The target is Group-specific protein: MLKVQIDETEFQRLCRDRIADLVKEVEAELVFWDSAELKKRTCMSWNTIQELFFFDPRFPKRKIGSKWYFPARETRRFLEQWLIEQPML

The starting antibody Fv, numbered sequentially along each chain, is: VH: QVQLVQSGAEVKKPGSSVKVSCKASGGTFSNAFLSWVRQAPGQGLEYLGYIFLPMDFSRYNQKFKGRVTITADKSTSTAYMELSSLRSEDTAVYYCARVPFGSGTSEDQNYWGQGTMVTVSS VL: DVVMTQSPLSLPVTLGQPASISCRSSQSLVNKYGKNLLYWFQQRPGQSPRRLIYKASNRDSGVPDRFSGSGSGTDFTLKISRVEAEDVGVYYCMQQISANPTFGQGTKLEIK

Backbone model:
Amino acid sequence: MLKVQIDETEFQRLCRDRIADLVKEVEAELVFWDSAELKKRTCMSWNTIQELFFFDPRFPKRKIGSKWYFPARETRRFLEQWLIEQPML
Amino acid sequence: QVQLVQSGAEVKKPGSSVKVSCKASGGTFSNAFLSWVRQAPGQGLEYLGYIFLPMDFSRYNQKFKGRVTITADKSTSTAYMELSSLRSEDTAVYYCARVPFGSGTSEDQNYWGQGTMVTVSS
Amino acid sequence: DVVMTQSPLSLPVTLGQPASISCRSSQSLVNKYGKNLLYWFQQRPGQSPRRLIYKASNRDSGVPDRFSGSGSGTDFTLKISRVEAEDVGVYYCMQQISANPTFGQGTKLEIK
């Protein structure tokens, strides 16, 4: 039986690096939200989104070709600020 | 009609934590803000924070920074408020309150739980 | 924090007579859309709070029309046109203009 000797310190570093890369890949996969993703994340219909905040000047919408895209981080920050302005009680 | 049922009264020692539950029935759980408010005996109302259920986004009163955590479990339609590092001045009735939000809801509705007495004593 | 000041703190009223409760805020409650983020709550003896009025003047569903809210900016009023026995309790105003909602100290309404 062949035994392989691995430096445990180096193996642990490689594992930590790979986990960090996988976390970054998951976070980076949603750089932009499309309209379907925006509806999913807010539990709102498109008509509701248009009535409440789509035309708010602070809302970070971008048109690429004929479709709307929403930068994920900026959109989440906008929604968090917009939420403060809604009745909570 | 939407009903909010909170967990039972608790007696806690200083320095410990308490976790109060608030179970919703009779409506869509996720389309709402769910807030926590407390009332010390003979005193007024004090806001603790909220969770916006669609985004799982929580925000807290700065007075309680680092001591309060508000979460929800959508599979059981239950929200939770945990208050850590308890002091005697945390003795109060803790209320959950729900404001419906999103498609198919109306701004003129507001629902409250029955309250949970938390007593902090040595 | 936005300070909310109610007056009076104790309000004895004869059944069938009107009642009026004042709420003042330390800063304007008008948001960028022109809405007054002022709310009124009722707490009957031994019960949970109940919202009566949202955004200064709008009644919640199921709130009797004898309750009305008015005011703008920093001065707000809750009126009960004819007090009934069931109206006994403590009334609170609350602001939501800031990230930290705050309540007034409460007005105890009693039947004399």

Every structure and every verdict on binding here is computed, not measured.

The first step pairs heavy-chain P54I with heavy-chain F101D and scores below the baseline, the starting design. Pro54 in CDR-H2 rests against target Thr42 and Cys43, while Phe101 in CDR-H3 meets target Met44, Leu52 and Trp82. The edited antibody cannot be placed reliably. A carboxylate probably suits that hydrophobic patch poorly, but either edit could be responsible.

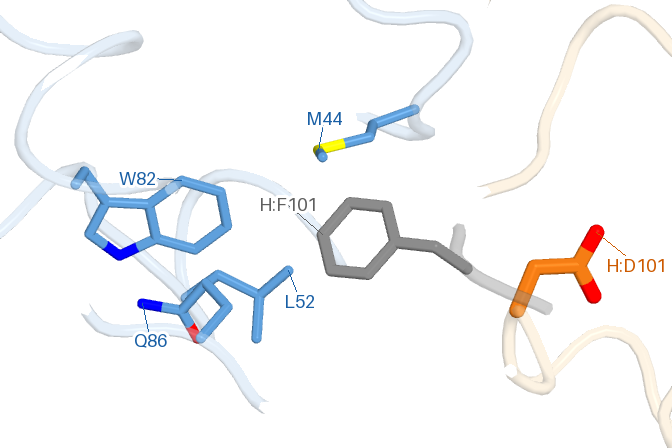
Heavy-chain F101D beside target Met44, Leu52 and Trp82, with the old side chain gray, the new one orange and target residues blue. In every panel, a dashed line is a polar contact in that particular model; some don't hold up in repeat predictions, and the text doesn't count them.

Heavy-chain L34Y and F52W together score above the baseline, and both are carried forward. Position 34 in CDR-H1 has no stable target contact before or after. In CDR-H2, Phe52 reaches only target Leu83, whereas Trp52 also covers Thr42 and Met44. Nearby, heavy-chain Met55 gains target Trp33 and Arg41, and heavy-chain Phe57 gains target Arg76. The broader indole ring is the likelier cause, although the edits are not separated.

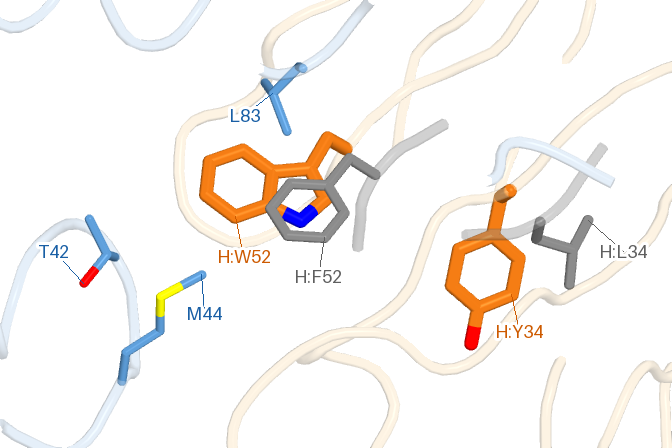
Heavy-chain F52W and L34Y, with target Thr42, Met44 and Leu83.

Heavy-chain P54V scores far below the new baseline. The proline's contacts with target Thr42 and Cys43 give way to an uncertain model of the complex. Valine is similar in size and also nonpolar, which suggests that proline matters for the way its ring constrains the loop backbone.

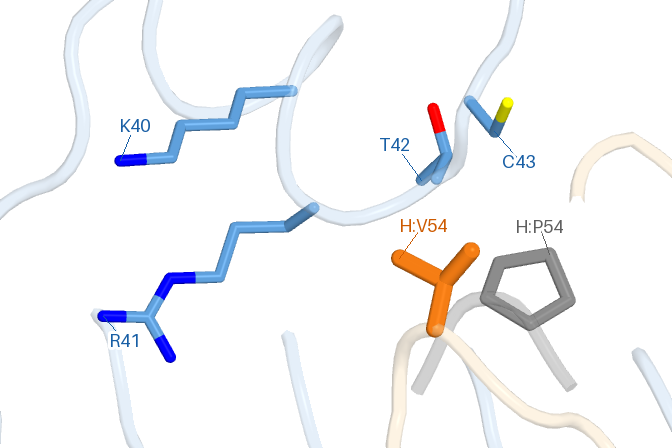
Heavy-chain P54V beside target Lys40, Arg41, Thr42 and Cys43.

With heavy-chain F57L, the design scores below the baseline. Phe57 in CDR-H2 lies along a target helix, touching Arg76, Leu79, Glu80 and Leu83. Leucine keeps only Glu80 and Leu83, and heavy-chain Met55 also loses target Arg76. Hydrophobic character alone apparently cannot replace the reach of the flat ring.

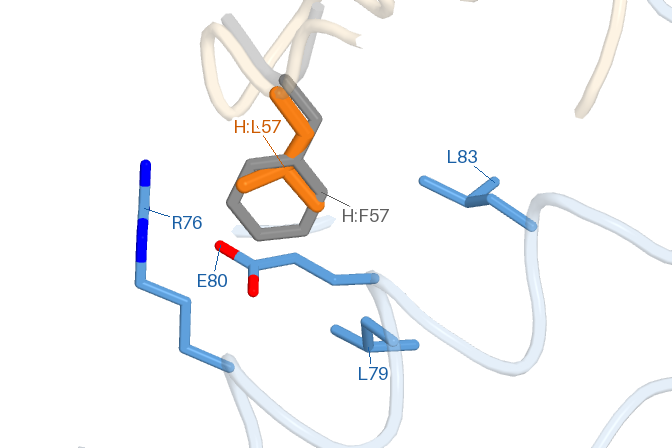
Heavy-chain F57L with target Arg76, Leu79, Glu80 and Leu83.

Combining heavy-chain W52V with light-chain Q96L scores far below the baseline. Trp52 spans target Thr42, Met44 and Leu83. Gln96 in CDR-L3 lies against target Pro87 and Met88 and hydrogen-bonds to the backbone of Met88 and Leu89. The variant yields no dependable structure, so blame cannot be divided, but valine lacks the indole's area and a leucine side chain cannot form hydrogen bonds.

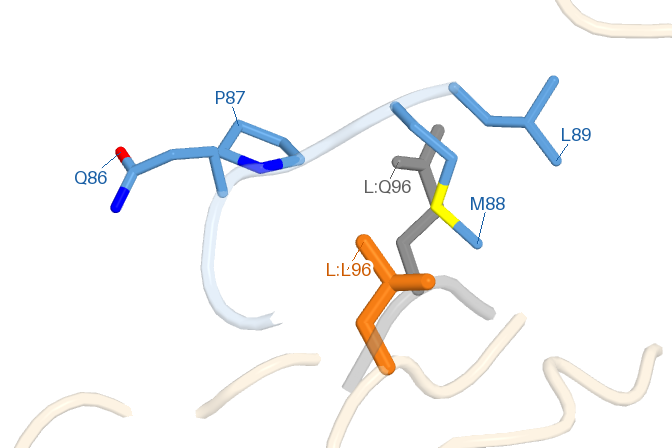
Light-chain Q96L with target Gln86, Pro87, Met88 and Leu89.

The next step, heavy-chain G102D with light-chain A99I, scores below the baseline. Ile99 in CDR-L3 touches target Ile84 just as alanine does. Gly102 in CDR-H3 grazes target Thr48, while Asp102 finds no lasting partner, and neighbouring heavy-chain Ser103 loses its hydrogen bonds to target Ser45 and Thr48. The aspartate may unsettle the loop, though a cost from isoleucine is also possible.

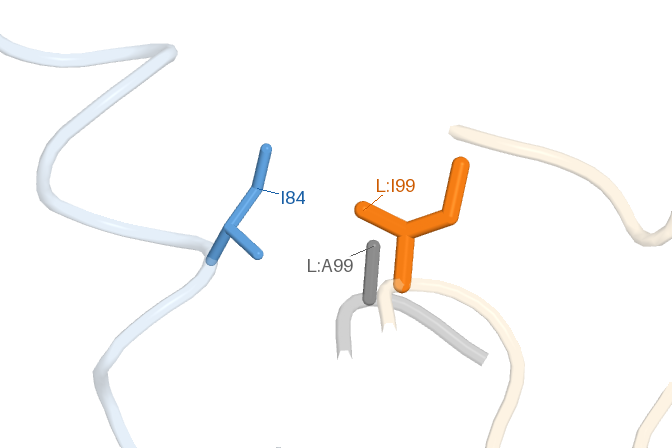
Light-chain A99I beside target Ile84.

Heavy-chain W52F and F57I, made together, score below the baseline. Phe52 retains only target Leu83, and Ile57 only target Glu80. Heavy-chain Met55 trades contact with target Arg41 for a backbone hydrogen bond to target Arg76, and light-chain Lys32 loses its salt bridge to target Glu85. The shrunken footprint fits a preference for broad aromatic surfaces in CDR-H2.

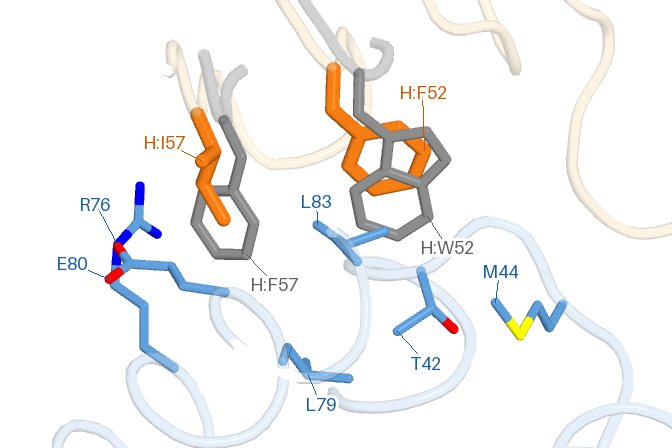
Heavy-chain W52F and F57I with target Thr42, Met44, Arg76, Leu79, Glu80 and Leu83.

Light-chain L37Q scores above the baseline and is retained. Leu37 in CDR-L1 makes no consistent target contact, whereas glutamine just reaches target Glu85. Heavy-chain Ser103 gains contact with target Met44, and light-chain Arg51 loses its packing against target Leu89. A polar amide may be a better neighbour for the glutamate, but these small shifts do not fully explain the gain.

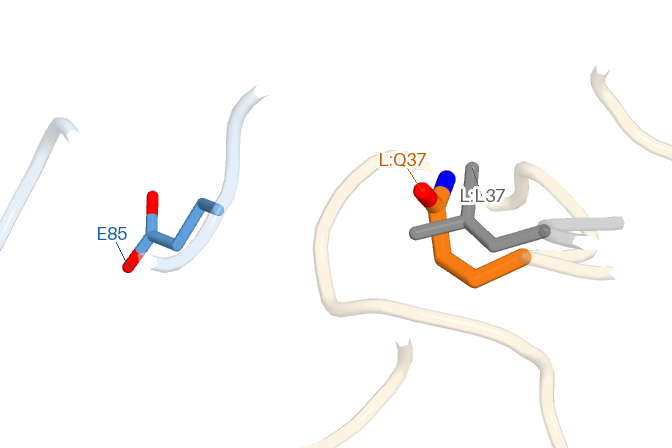
Light-chain L37Q near target Glu85.

In the same loop, light-chain N31T scores far below the baseline. Neither asparagine nor threonine engages the target steadily, yet the salt bridge from adjacent light-chain Lys32 to target Glu85 disappears. Asn31 may support a loop shape that presents this charge, a role that β-branched threonine might fill poorly.

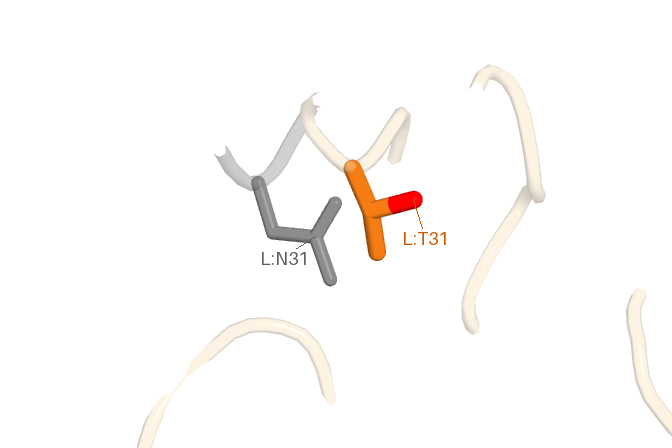
Light-chain N31T, with no target residue close enough to draw.

A step making heavy-chain F33H and S35G, both in CDR-H1, scores below the baseline. Phe33 touches target Leu83, Gln86, Pro87 and Met88. Histidine keeps Leu83 and Gln86 and adds a hydrogen bond to the Leu83 backbone. Ser35 hydrogen-bonds to the backbone of target Met88 and touches Leu89, while glycine merely brushes Met88. Heavy-chain Ser103 also loses target Met44 and Ser45. These losses seem to outweigh new contacts from heavy-chain Ser30 to target Cys43 and from heavy-chain Phe101 to target Leu83.

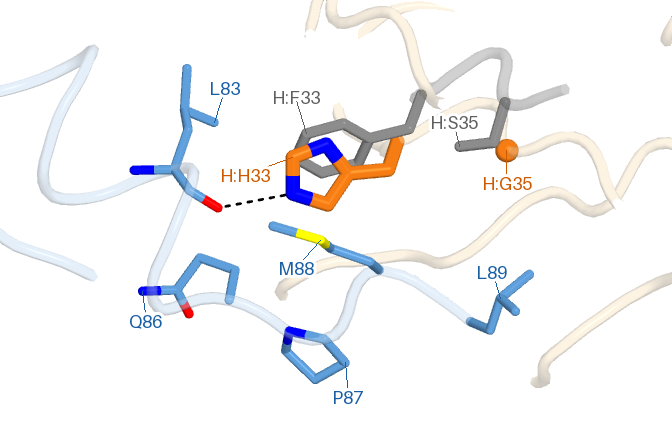
Heavy-chain F33H and S35G with target Leu83 and Gln86 through Leu89.

Heavy-chain F33P with light-chain K32R scores above the baseline, and both edits are kept. Proline touches only target Leu83 and Met88, but heavy-chain Tyr50 gains target Leu83 and Ile84, and heavy-chain Asn31 now hydrogen-bonds to the backbone of target Cys43. Light-chain Arg32 preserves the salt bridge to target Glu85 and lies against target Arg58 despite their like charges, as flat guanidinium groups can. Heavy-chain Arg59 and Ser103 give up some contacts. The rearrangement appears favorable overall, with neither edit separately credited.

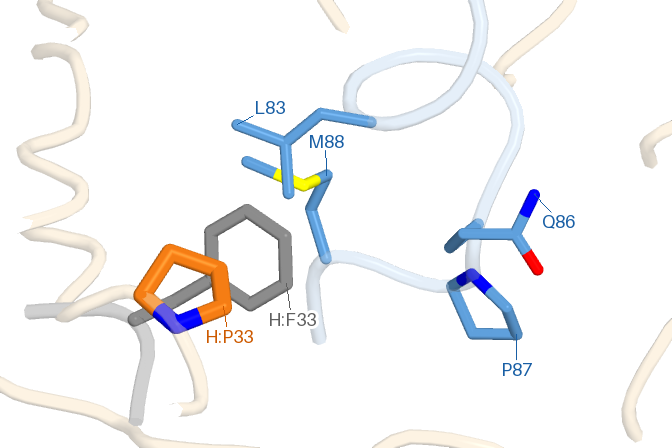
Heavy-chain F33P with target Leu83, Gln86, Pro87 and Met88.

Heavy-chain P54V, this time with light-chain K35I, scores far below the baseline. Valine still meets target Thr42 and Cys43, and light-chain position 35 has no persistent contact in either form. The heavy-chain Asn31 hydrogen bond is lost, however, and packing around target Ile84, Pro87 and Met88 is reshuffled. Since P54V is also costly alone, altered CDR-H2 geometry is a plausible cause even where the same neighbours are touched.

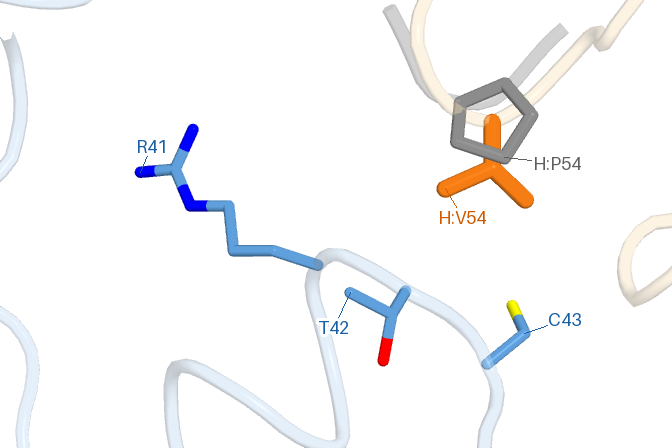
Heavy-chain P54V near target Arg41, Thr42 and Cys43, with the old binder laid onto the new pose.

The edit heavy-chain P100I scores below the baseline. This CDR-H3 position has no regular target partner with either residue, and adjacent heavy-chain Val99 actually gains target Pro87. The contacts do not explain the decline, which might reflect a looser loop.

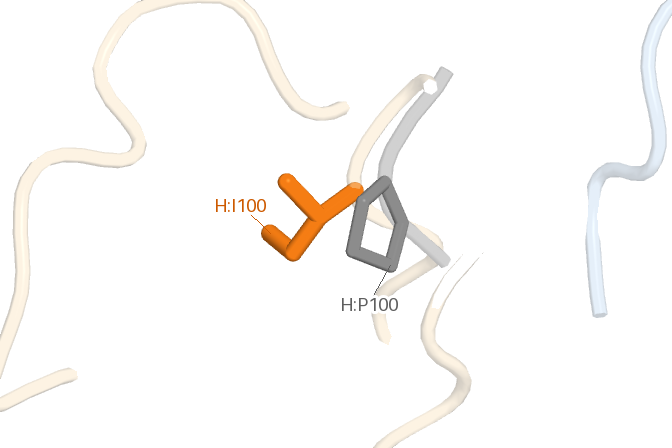
Heavy-chain P100I, with no target residue within drawing range.

With heavy-chain M55V, the antibody scores far below the baseline. Met55 in CDR-H2 extends to target Trp33, Arg76 and Leu79, whereas valine only skims Arg41 and Leu79. Despite some gains elsewhere, heavy-chain Asn31 loses its hydrogen bond and heavy-chain Pro33 loses target Leu83 and Met88. A short, branched side chain seems unable to fill this site.

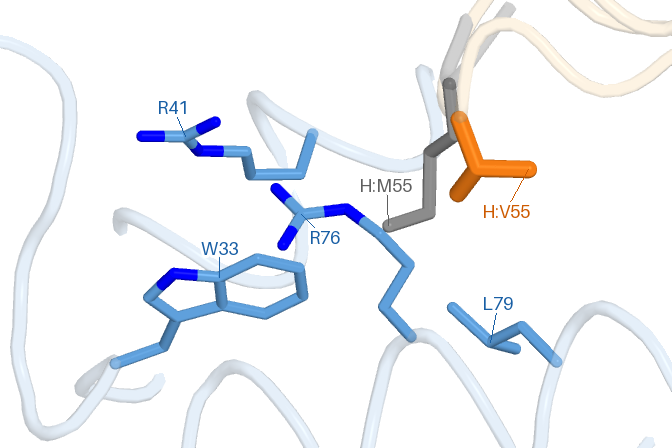
Heavy-chain M55V with target Trp33, Arg41, Arg76 and Leu79.

Heavy-chain P33I and M55W jointly score far below the baseline. Ile33 keeps target Leu83 but loses Met88. Trp55 retains methionine's partners and adds a hydrogen bond to the backbone of target Arg41. However, heavy-chain Phe57 loses target Arg76 and Leu79, and heavy-chain Tyr50 loses target Ile84. The bulky indole may crowd Phe57, though removing the proline could also contribute.

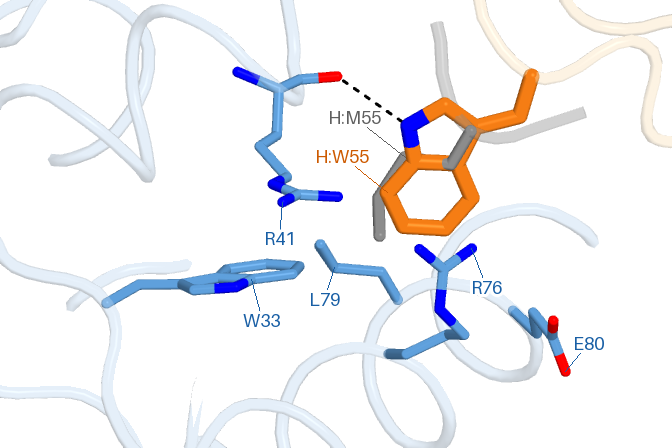
Heavy-chain M55W with target Trp33, Arg41, Arg76, Leu79 and Glu80.

Pairing heavy-chain G102R with light-chain P101L scores about level with the baseline, and neither edit is kept. Gly102 only brushes target Leu52, while arginine forms a salt bridge with target Glu51. Leu101 in CDR-L3 reaches target Leu89, where the proline has no firm contact. The added contacts bring no net predicted benefit, perhaps because ordering and desolvating the new side chains offsets them.

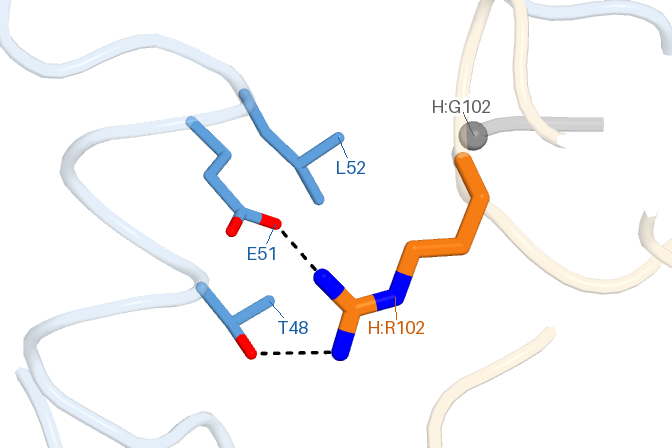
Heavy-chain G102R with target Thr48, Glu51 and Leu52.

Heavy-chain W52T with light-chain R32D scores far below the baseline. Threonine keeps target Leu83 but gives up Thr42 and Met44. Aspartate loses both the salt bridge to target Glu85 and the contact with target Arg58. Heavy-chain Asn31, Tyr50 and Met55 shed contacts too. Reduced aromatic cover and an acid placed near Glu85 are both plausible costs.

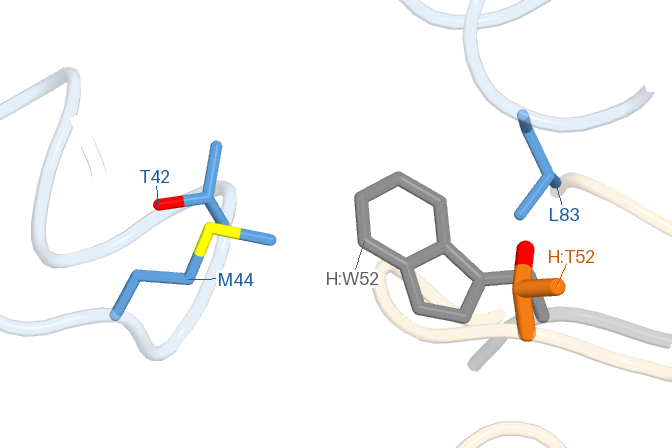
Heavy-chain W52T with target Thr42, Met44 and Leu83.

The best design carries heavy-chain F33P, L34Y and F52W with light-chain K32R and L37Q. It scores far above the starting antibody, and its interface is predicted with confidence.

Its sequence is: VH: QVQLVQSGAEVKKPGSSVKVSCKASGGTFSNAPYSWVRQAPGQGLEYLGYIWLPMDFSRYNQKFKGRVTITADKSTSTAYMELSSLRSEDTAVYYCARVPFGSGTSEDQNYWGQGTMVTVSS VL: DVVMTQSPLSLPVTLGQPASISCRSSQSLVNRYGKNQLYWFQQRPGQSPRRLIYKASNRDSGVPDRFSGSGSGTDFTLKISRVEAEDVGVYYCMQQISANPTFGQGTKLEIK

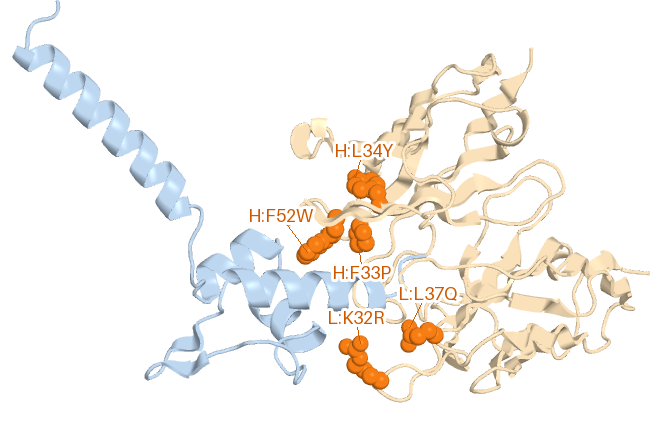
The final complex, with the target pale blue, the binder pale orange and side chains that differ from the start as orange spheres.

The predictions favor a binder that encloses the target's C-terminal Pro87, Met88 and Leu89 between its chains. Heavy-chain Val37, Tyr47, Tyr50, Val99 and Trp112 and light-chain Tyr39, Phe41, Met94 and Phe103 supply a hydrophobic lining. Heavy-chain Ser35 and light-chain Arg51 and Gln96 provide polar groups for the target's backbone.

Over target Thr42 to Met44 and the helix bearing Leu79 and Leu83, they favor broad heavy-chain packing: tryptophan at 52, proline at 54, flexible methionine at 55, and phenylalanine at 57 and 101. Near target Glu85, they favor a positive side chain at light-chain 32, accompanied by light-chain Asn31 and Gln37, while light-chain Tyr33 hydrogen-bonds to target Asp56 and Arg58. Heavy-chain Pro33 and Tyr34 are supported only as parts of paired edits.

The modelled results argue against shrinking the CDR-H2 aromatics, shortening heavy-chain Met55, or putting β-branched residues in place of heavy-chain Pro54, heavy-chain Pro100 or light-chain Asn31. Paired edits also caution, less directly, against aspartate at heavy-chain 101 or 102 or light-chain 32, tryptophan at heavy-chain 55, and removing the side chains that hydrogen-bond to the target's tail.